The starting design is an 80-residue minibinder that lies across loops and strands of an N-acetyltransferase from Halobacteria. Its first helix supplies most of the interface, flanked by contacts from its opening loop and second helix. All structures and binding outcomes here are computed, not measured.

Target sequence: MGDSQRNDPASAVADIELGARSAISDRATLGYEYAADAGATVLGADATVRAGSIVYADVRAGDGFTTGHNALVREHTEFGDDVLVGTNTVIDGRTTVGSHVSLQTNVYVPRETVIGDDVFVGPGAVLTNDPYPVRQDVDLEGPTIADSASIGANATVLPGVTVGERAFVAAGAVVTDDVPPETLAAGVPAEPRDLPEPLDGSNTIA

Starting binder: GDVSSPEDDKAWEREQAAERVAMEYLFALVERAVEEGGGEISKEELDAIMAEADEFYQEMRAKNLDPEEQRALLEEKLAS

Modelled complex:
């Protein structure tokens, strides 16, 4: 029983592949085997996976992948370089995330989501993918968050919505329709109109 | 032990706080620019605003500001 599974020529020698200088908490789960024939978990160099986090098999990330505490990353998810999956953030699988993406604390990313490069998703934001929960058997479609878009704290983005390149979704907004590139969407439901003066009474932060 | 020490976590928390503060600044700049531009923002203005917010983020990191110092600097920048 001292014989290593790594000597088996037919085995996936490493369920976990890590690049140099990567640090995985001994209280994290890497490579969670959600299915009998689940594939490897592959993280690049300089990864940090903090305590309580679970990263499923069939997850691939480039260099600089970082989690906060108790993050969950489910299967069939790909990340580019320098991605943060914040504390208590859930990526529910089958999702593509680009490079230089920050998903802050308590974000929910559903299956079938596409996130581009240089995206910020503020704390508590919720992305959704089921337009008819429990009512119809329809294909799930997560949102698409284009490159350099910013999603404010506690915003909600409805299924199939595209948030355009360099667009901004204000904190607390509920986005029901696509947001054009380089615009600010605010409110419940969010309005693509950016009438600065009449409602420049600004939401009080503190 | 654990993958991160209390010192490493404190440094990481500072970086996360700085990112959030920089994003607050970015949103404020975007709102101001949209207001001044009659509801629109040009590509050139947006590029400049994003670069300014990034410079602010990098300044806070280079100076190793703690969250209270980060907030003070944000307030100073927004007041101008």

At one end, the binder's Asp2, Val3, Asp9 and Trp12 meet the target loops around Ser25 and Arg50. In the middle, its Glu19 and Arg20 hydrogen-bond to target Gln104. Farther along, its Leu26, Phe27, Val30 and Leu46 surround target Phe168, and its Asp47 pairs with target Arg166. This design is the current lead until a mutant outperforms it.

## Asp2Gly

What happens with Asp2Gly, in the opening loop? The mutant underperforms the current lead in silico. Asp2 hydrogen-bonds to target Ser25 and forms a salt bridge with Arg27. Glycine has no side chain for either job, and no reliable binding pose emerges.

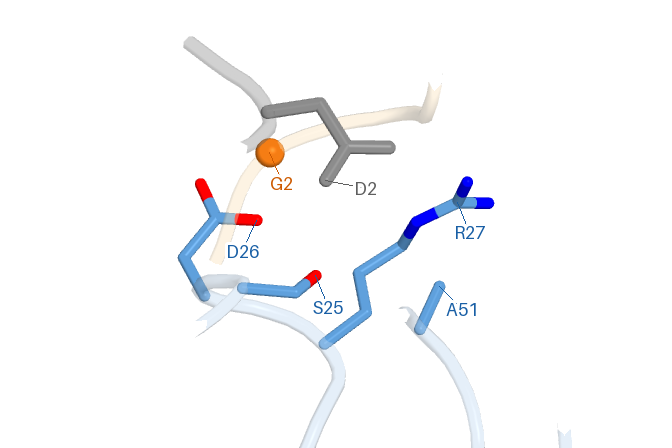
Asp2Gly laid onto the lead's pose, with the old side chain gray, the new residue orange, and target Ser25 and Arg27 blue. Dashes in these pictures mark polar contacts in a single prediction; some don't hold up in repeat predictions, and the text doesn't count them.

## Asp9Ser and Glu31Leu

How does the first helix take Asp9Ser with Glu31Leu? In silico, the pair underperforms. Serine lacks the charge behind Asp9's salt bridge to target Arg50, while Glu31 only grazes target Leu184. The mutant's placement is uncertain, and neither swap can be blamed alone.

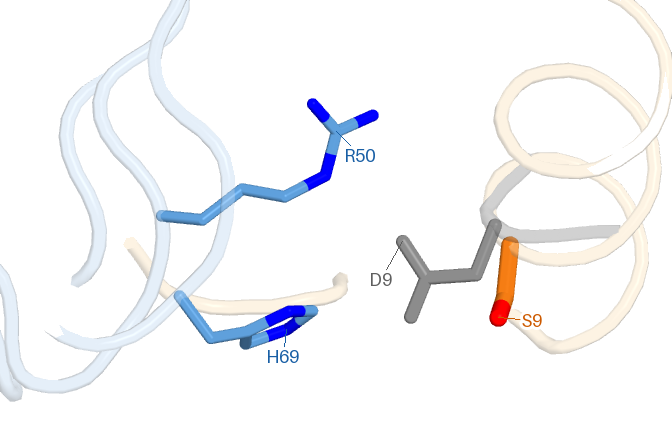
Asp9Ser overlaid on the lead's pose, near target Arg50 and His69.

## Glu19Asp

Does the one-carbon difference of Glu19Asp matter? It does: the mutant underperforms in silico. From the first helix, Glu19 hydrogen-bonds to target Ser102 and Gln104 and rests against Phe120. Aspartate keeps the charge but may lack the reach, though there is no dependable pose to confirm this.

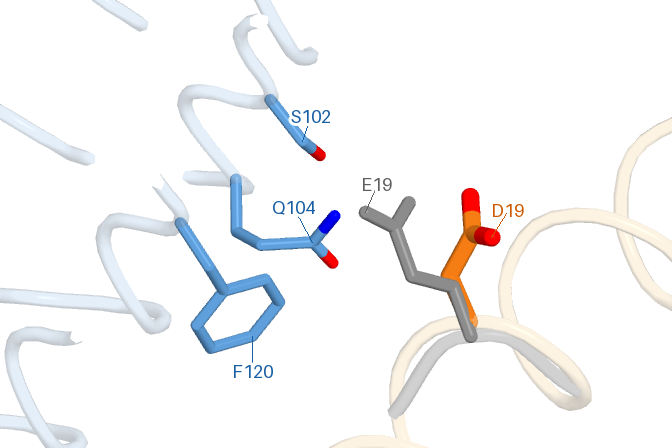
Glu19Asp on the lead's pose, with target Ser102, Gln104 and Phe120.

## Trp12Asp and Glu35Asn

What about Trp12Asp and Glu35Asn, both in the first helix? Together they underperform in silico, with no clear pose. Trp12 lies against target Arg50 and Gly68, whereas Glu35 has no lasting partner. Losing the broad ring is the likelier cause, but the swaps are not separated.

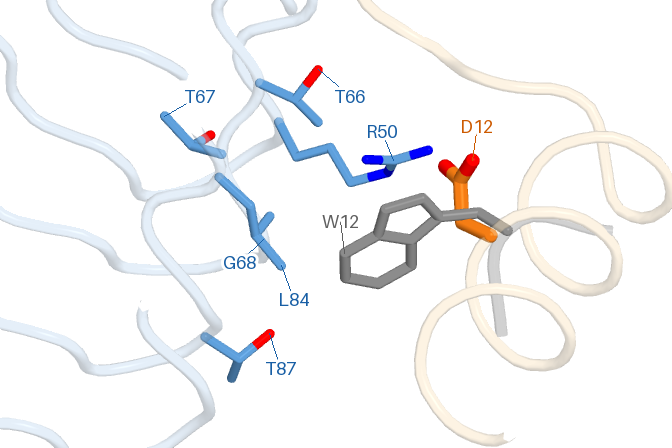
Trp12Asp placed on the lead's pose, facing target Arg50, Gly68 and Leu84.

## Leu26Phe

How does Leu26Phe fare? It underperforms the current lead in silico. Leu26, on the first helix, nestles against target Phe168. Aromatic rings can pair well, but the mutant finds no convincing pose, which suggests that a larger, stiffer side chain fits poorly here.

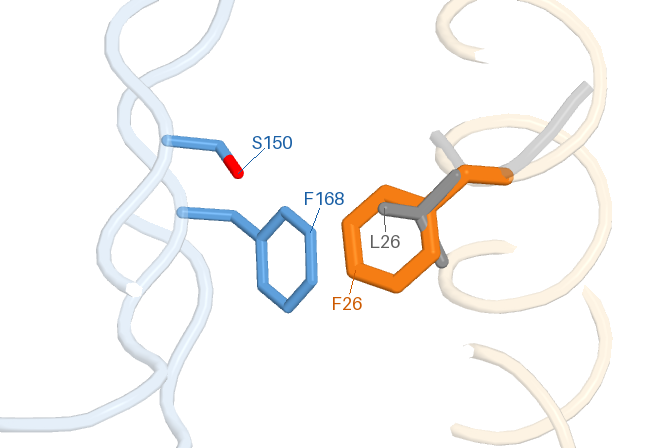
Leu26Phe superimposed on the lead's pose, beside target Ser150 and Phe168.

## Leu26Phe and Glu31Asp

And if Leu26Phe comes with Glu31Asp? This mutant also underperforms in silico. Besides replacing the leucine against target Phe168, it shortens the acid that brushes target Leu184. Its pose is unresolved, and since Leu26Phe underperforms alone, the aspartate's share is unknown.

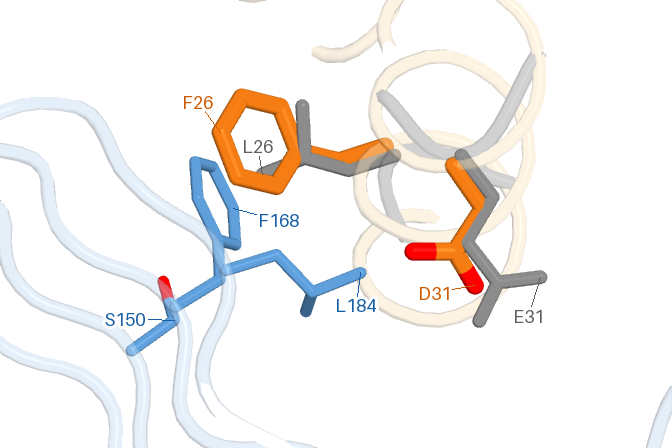
Leu26Phe and Glu31Asp on the lead's pose, with target Ser150, Phe168 and Leu184.

## Gly38Met and Gly39Trp

What do Gly38Met and Gly39Trp do in the loop between the helices? The mutant roughly ties the current lead in silico and is not kept. Gly38 has no stable contact and Gly39 just skims target Asp194. Met38 now grazes target Leu195, and Trp39 lies along target Pro192 through Leu195. Meanwhile, binder Glu19 loses its hydrogen bond to target Gln104, perhaps offsetting the added surface.

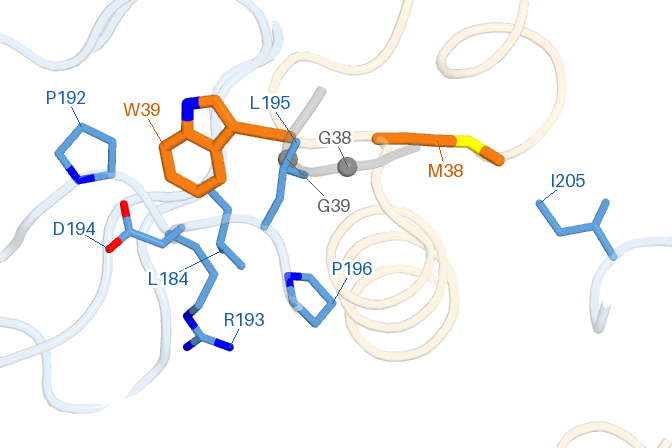
Gly38Met and Gly39Trp beside the target stretch from Pro192 to Pro196.

## Trp12Asp and Glu35Met

Where does Trp12Asp land when paired with Glu35Met? The combination underperforms in silico and cannot be placed reliably. Again the ring against target Arg50 and Gly68 is gone. Different replacements for the unengaged Glu35 give the same outcome, pointing toward the shared Trp12Asp without proving it responsible.

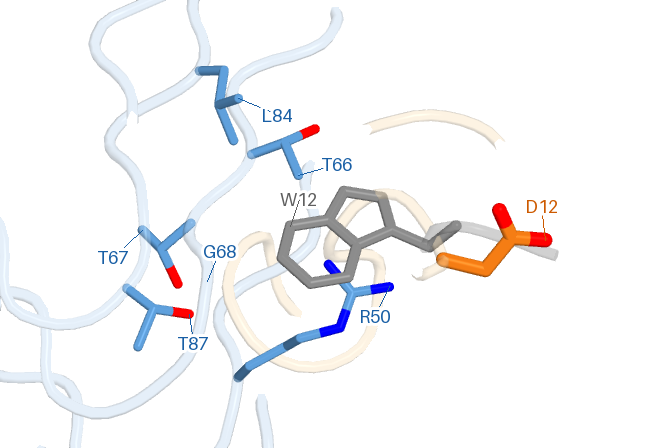
Trp12Asp set onto the lead's pose, among target Arg50, Gly68 and Leu84.

## Asp2Met and Arg20Gly

What follows from Asp2Met plus Arg20Gly? The current lead outperforms this mutant in silico. Methionine cannot reproduce Asp2's polar bonds to target Ser25 and Arg27, and glycine removes the side chain that holds target Gln104, possibly loosening the first helix too. With no trustworthy pose, either swap could be responsible.

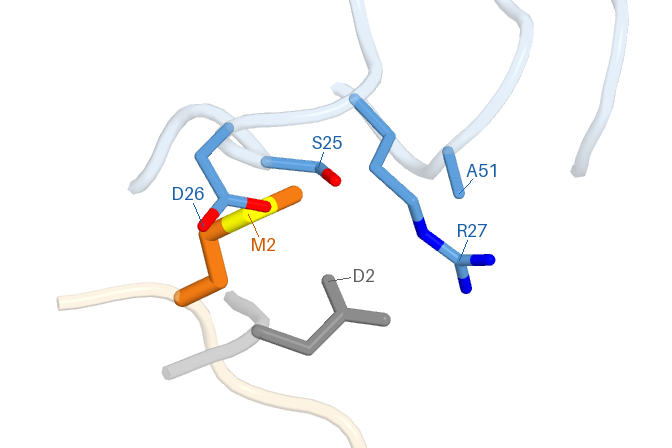
Asp2Met overlaid on the lead's pose, near target Ser25 and Arg27.

## Glu31Gly

Does Glu31Gly make a difference on its own? Yes, it underperforms in silico, leaving the pose in doubt. Glu31's faint contact with target Leu184 hardly explains that. Glycine's flexibility may instead destabilize the first helix.

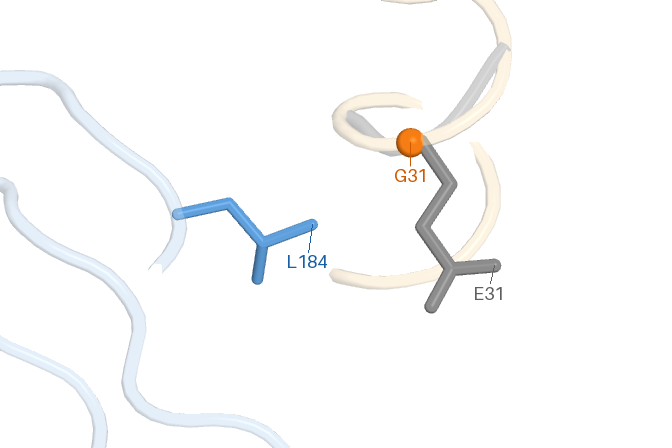
Glu31Gly on the lead's pose, opposite target Leu184.

## Met50Glu

What does Met50Glu do in the second helix? It outperforms the starting design in silico by a wide margin and becomes the current lead. Met50 scarcely reaches target Arg166, but Glu50 forms a salt bridge with it, joining binder Asp47. Binder Glu31 also settles against target Leu184. Matching the arginine's charge probably steadies this end of the interface.

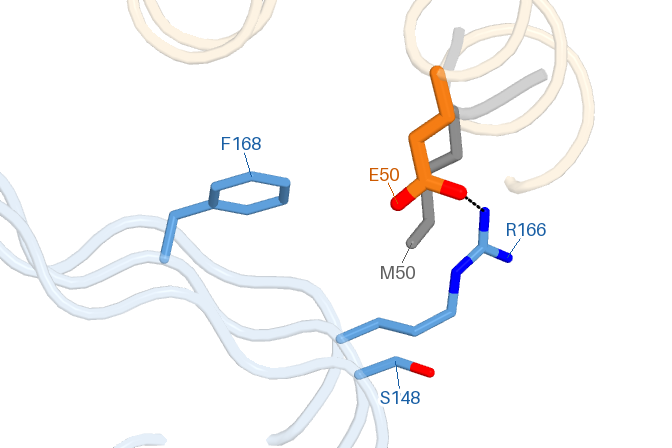
Met50Glu with target Ser148, Arg166 and Phe168.

## Val3Pro and Trp12Phe

How do Val3Pro and Trp12Phe compare with that lead? They outperform it in silico, and both carry forward. In the Glu50 design, Val3 contacts target Ala23 and Arg50. Pro3 lies against target Ala23, Ile24, Ser25 and Thr48, and its backbone hydrogen-bonds to Arg50. Where Trp12 leans only on target Arg50, Phe12 also meets Gly68 and Leu84. Proline may stiffen the loop and the smaller ring may seat better, but the credit belongs to the pair.

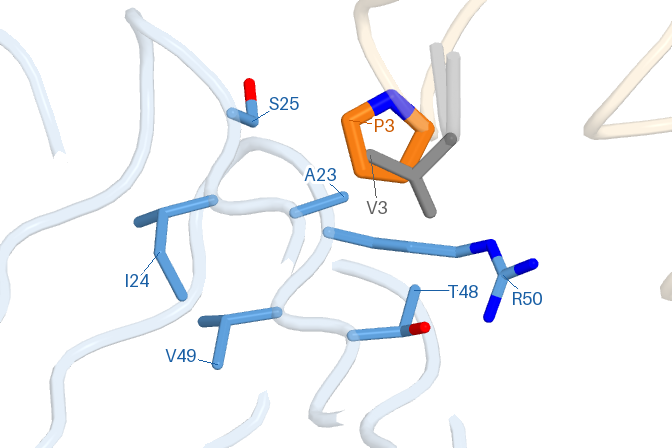
Val3Pro among target Ala23, Ile24, Ser25, Thr48 and Arg50.

## Ser4Asp and Arg20Leu

What comes of Ser4Asp with Arg20Leu? In silico this mutant outperforms the current lead, and it takes over. In the opening loop, Ser4's hydrogen bond to the backbone of target Ala51 gives way to one from Asp4 to target Ser25. Leu20 gives up Arg20's bonds to target Gln104 and Thr105 for nonpolar contact with Pro123, while binder Gln16 picks up Thr105. Lost hydrogen bonds seem affordable when other contacts replace them, though neither swap is tested alone.

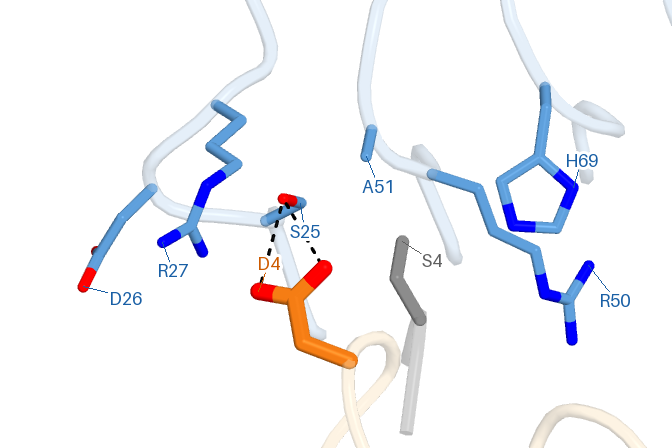
Ser4Asp near target Ser25, Arg27 and Ala51.

## Glu19Arg and Glu50Asn

What is the effect of Glu19Arg and Glu50Asn? The mutant underperforms severely in silico. Glu19 bonds to target Ser102 and rests on Phe120, whereas Arg19 merely brushes that patch. Asn50 loses the salt bridge to target Arg166. The binder shifts, also parting its Asp47 from Arg166 and its Glu31 from target Leu184. Both sites appear to prefer acids, though their shares of the damage are unknown.

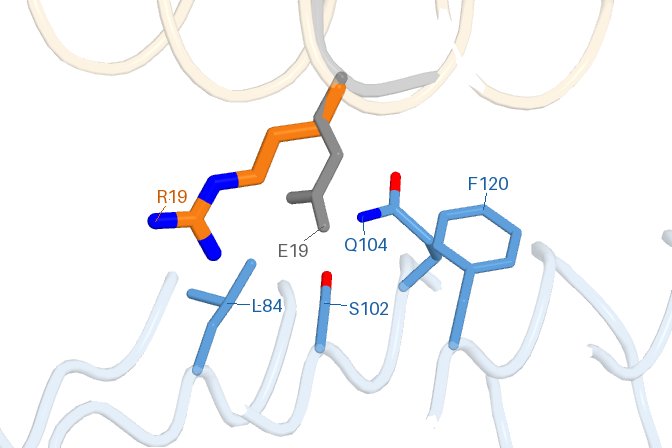
Glu19Arg facing target Leu84, Ser102, Gln104 and Phe120.

## Phe12Ala and Glu35Asp

Which way do Phe12Ala and Glu35Asp move the design? The result underperforms the current lead in silico. Phe12 covers target Arg50, Gly68 and Leu84, but alanine only grazes Arg50. Glu35, by now paired with target Arg193, becomes an aspartate that just skims target Asn203, and binder Val34 loses Arg193 too. Binder Asp9 replaces Asp8 as Arg50's partner and Pro3 gains contact with target Ile24, apparently too little to offset the shorter side chains.

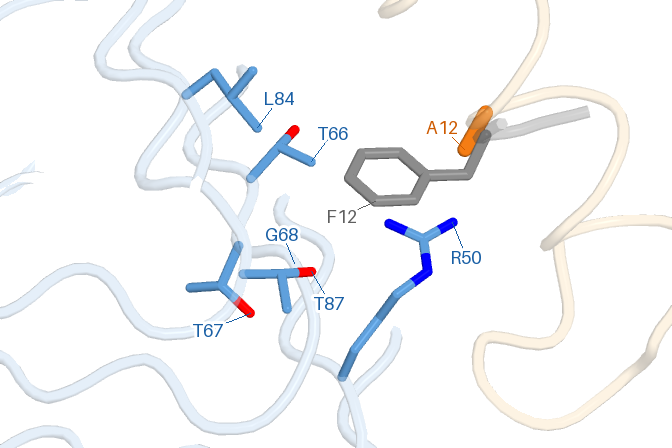
Phe12Ala with target Arg50, Gly68 and Leu84.

## Ala33Tyr

What does Ala33Tyr change in the first helix? It performs about level with the current lead in silico and is not kept. Neither residue holds a steady contact with the target, so the ring probably has little to offer. Elsewhere, binder Glu40 approaches the like-charged target Asp194, with no evident net cost.

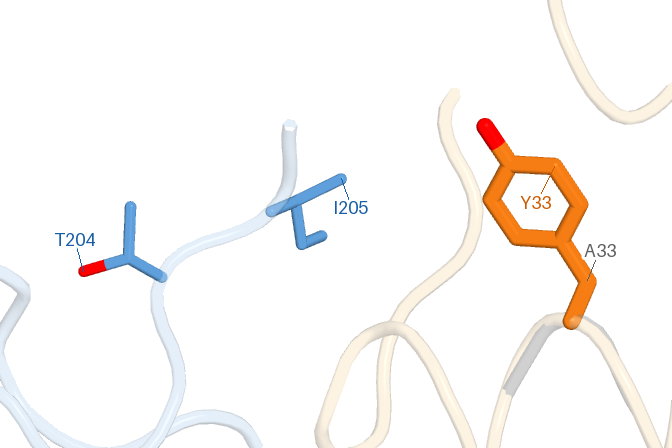
Ala33Tyr with target Thr204 and Ile205.

## What the target favors

The best design overall carries Val3Pro, Ser4Asp, Trp12Phe, Arg20Leu and Met50Glu. It far outperforms the start in silico, and its interface is predicted with confidence.

Final binder: GDPDSPEDDKAFEREQAAELVAMEYLFALVERAVEEGGGEISKEELDAIEAEADEFYQEMRAKNLDPEEQRALLEEKLAS

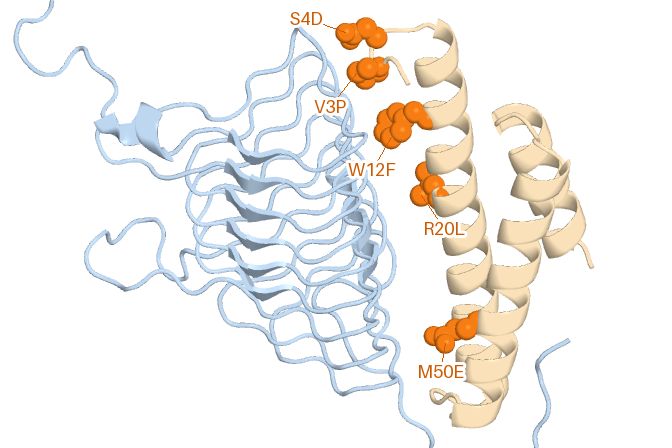
The final complex, with the target pale blue, the binder pale orange, and side chains that differ from the start as orange spheres.

The predictions favor a nonpolar core, with binder Leu26, Phe27, Val30 and Leu46 around target Phe168, Met23 on target Phe120, and Leu20 on target Pro123. Around it, they favor binder acids facing target arginines: Asp8 at Arg50, Glu35 at Arg193, and Asp47 and especially Glu50 at Arg166. Binder position 19 suits a full-length glutamate reaching target Ser102, and position 12 an aromatic ring over target Arg50. In the opening loop, Pro3 and Asp4 fit the target surface around Ser25.

The predictions disfavor phenylalanine at 26, aspartate at 19, and glycine at 2 or 31. Paired swaps also argue against small side chains at 12 and against giving up the acids at 19 and 50. Extra bulk at 33, or at 38 and 39, brings no predicted gain.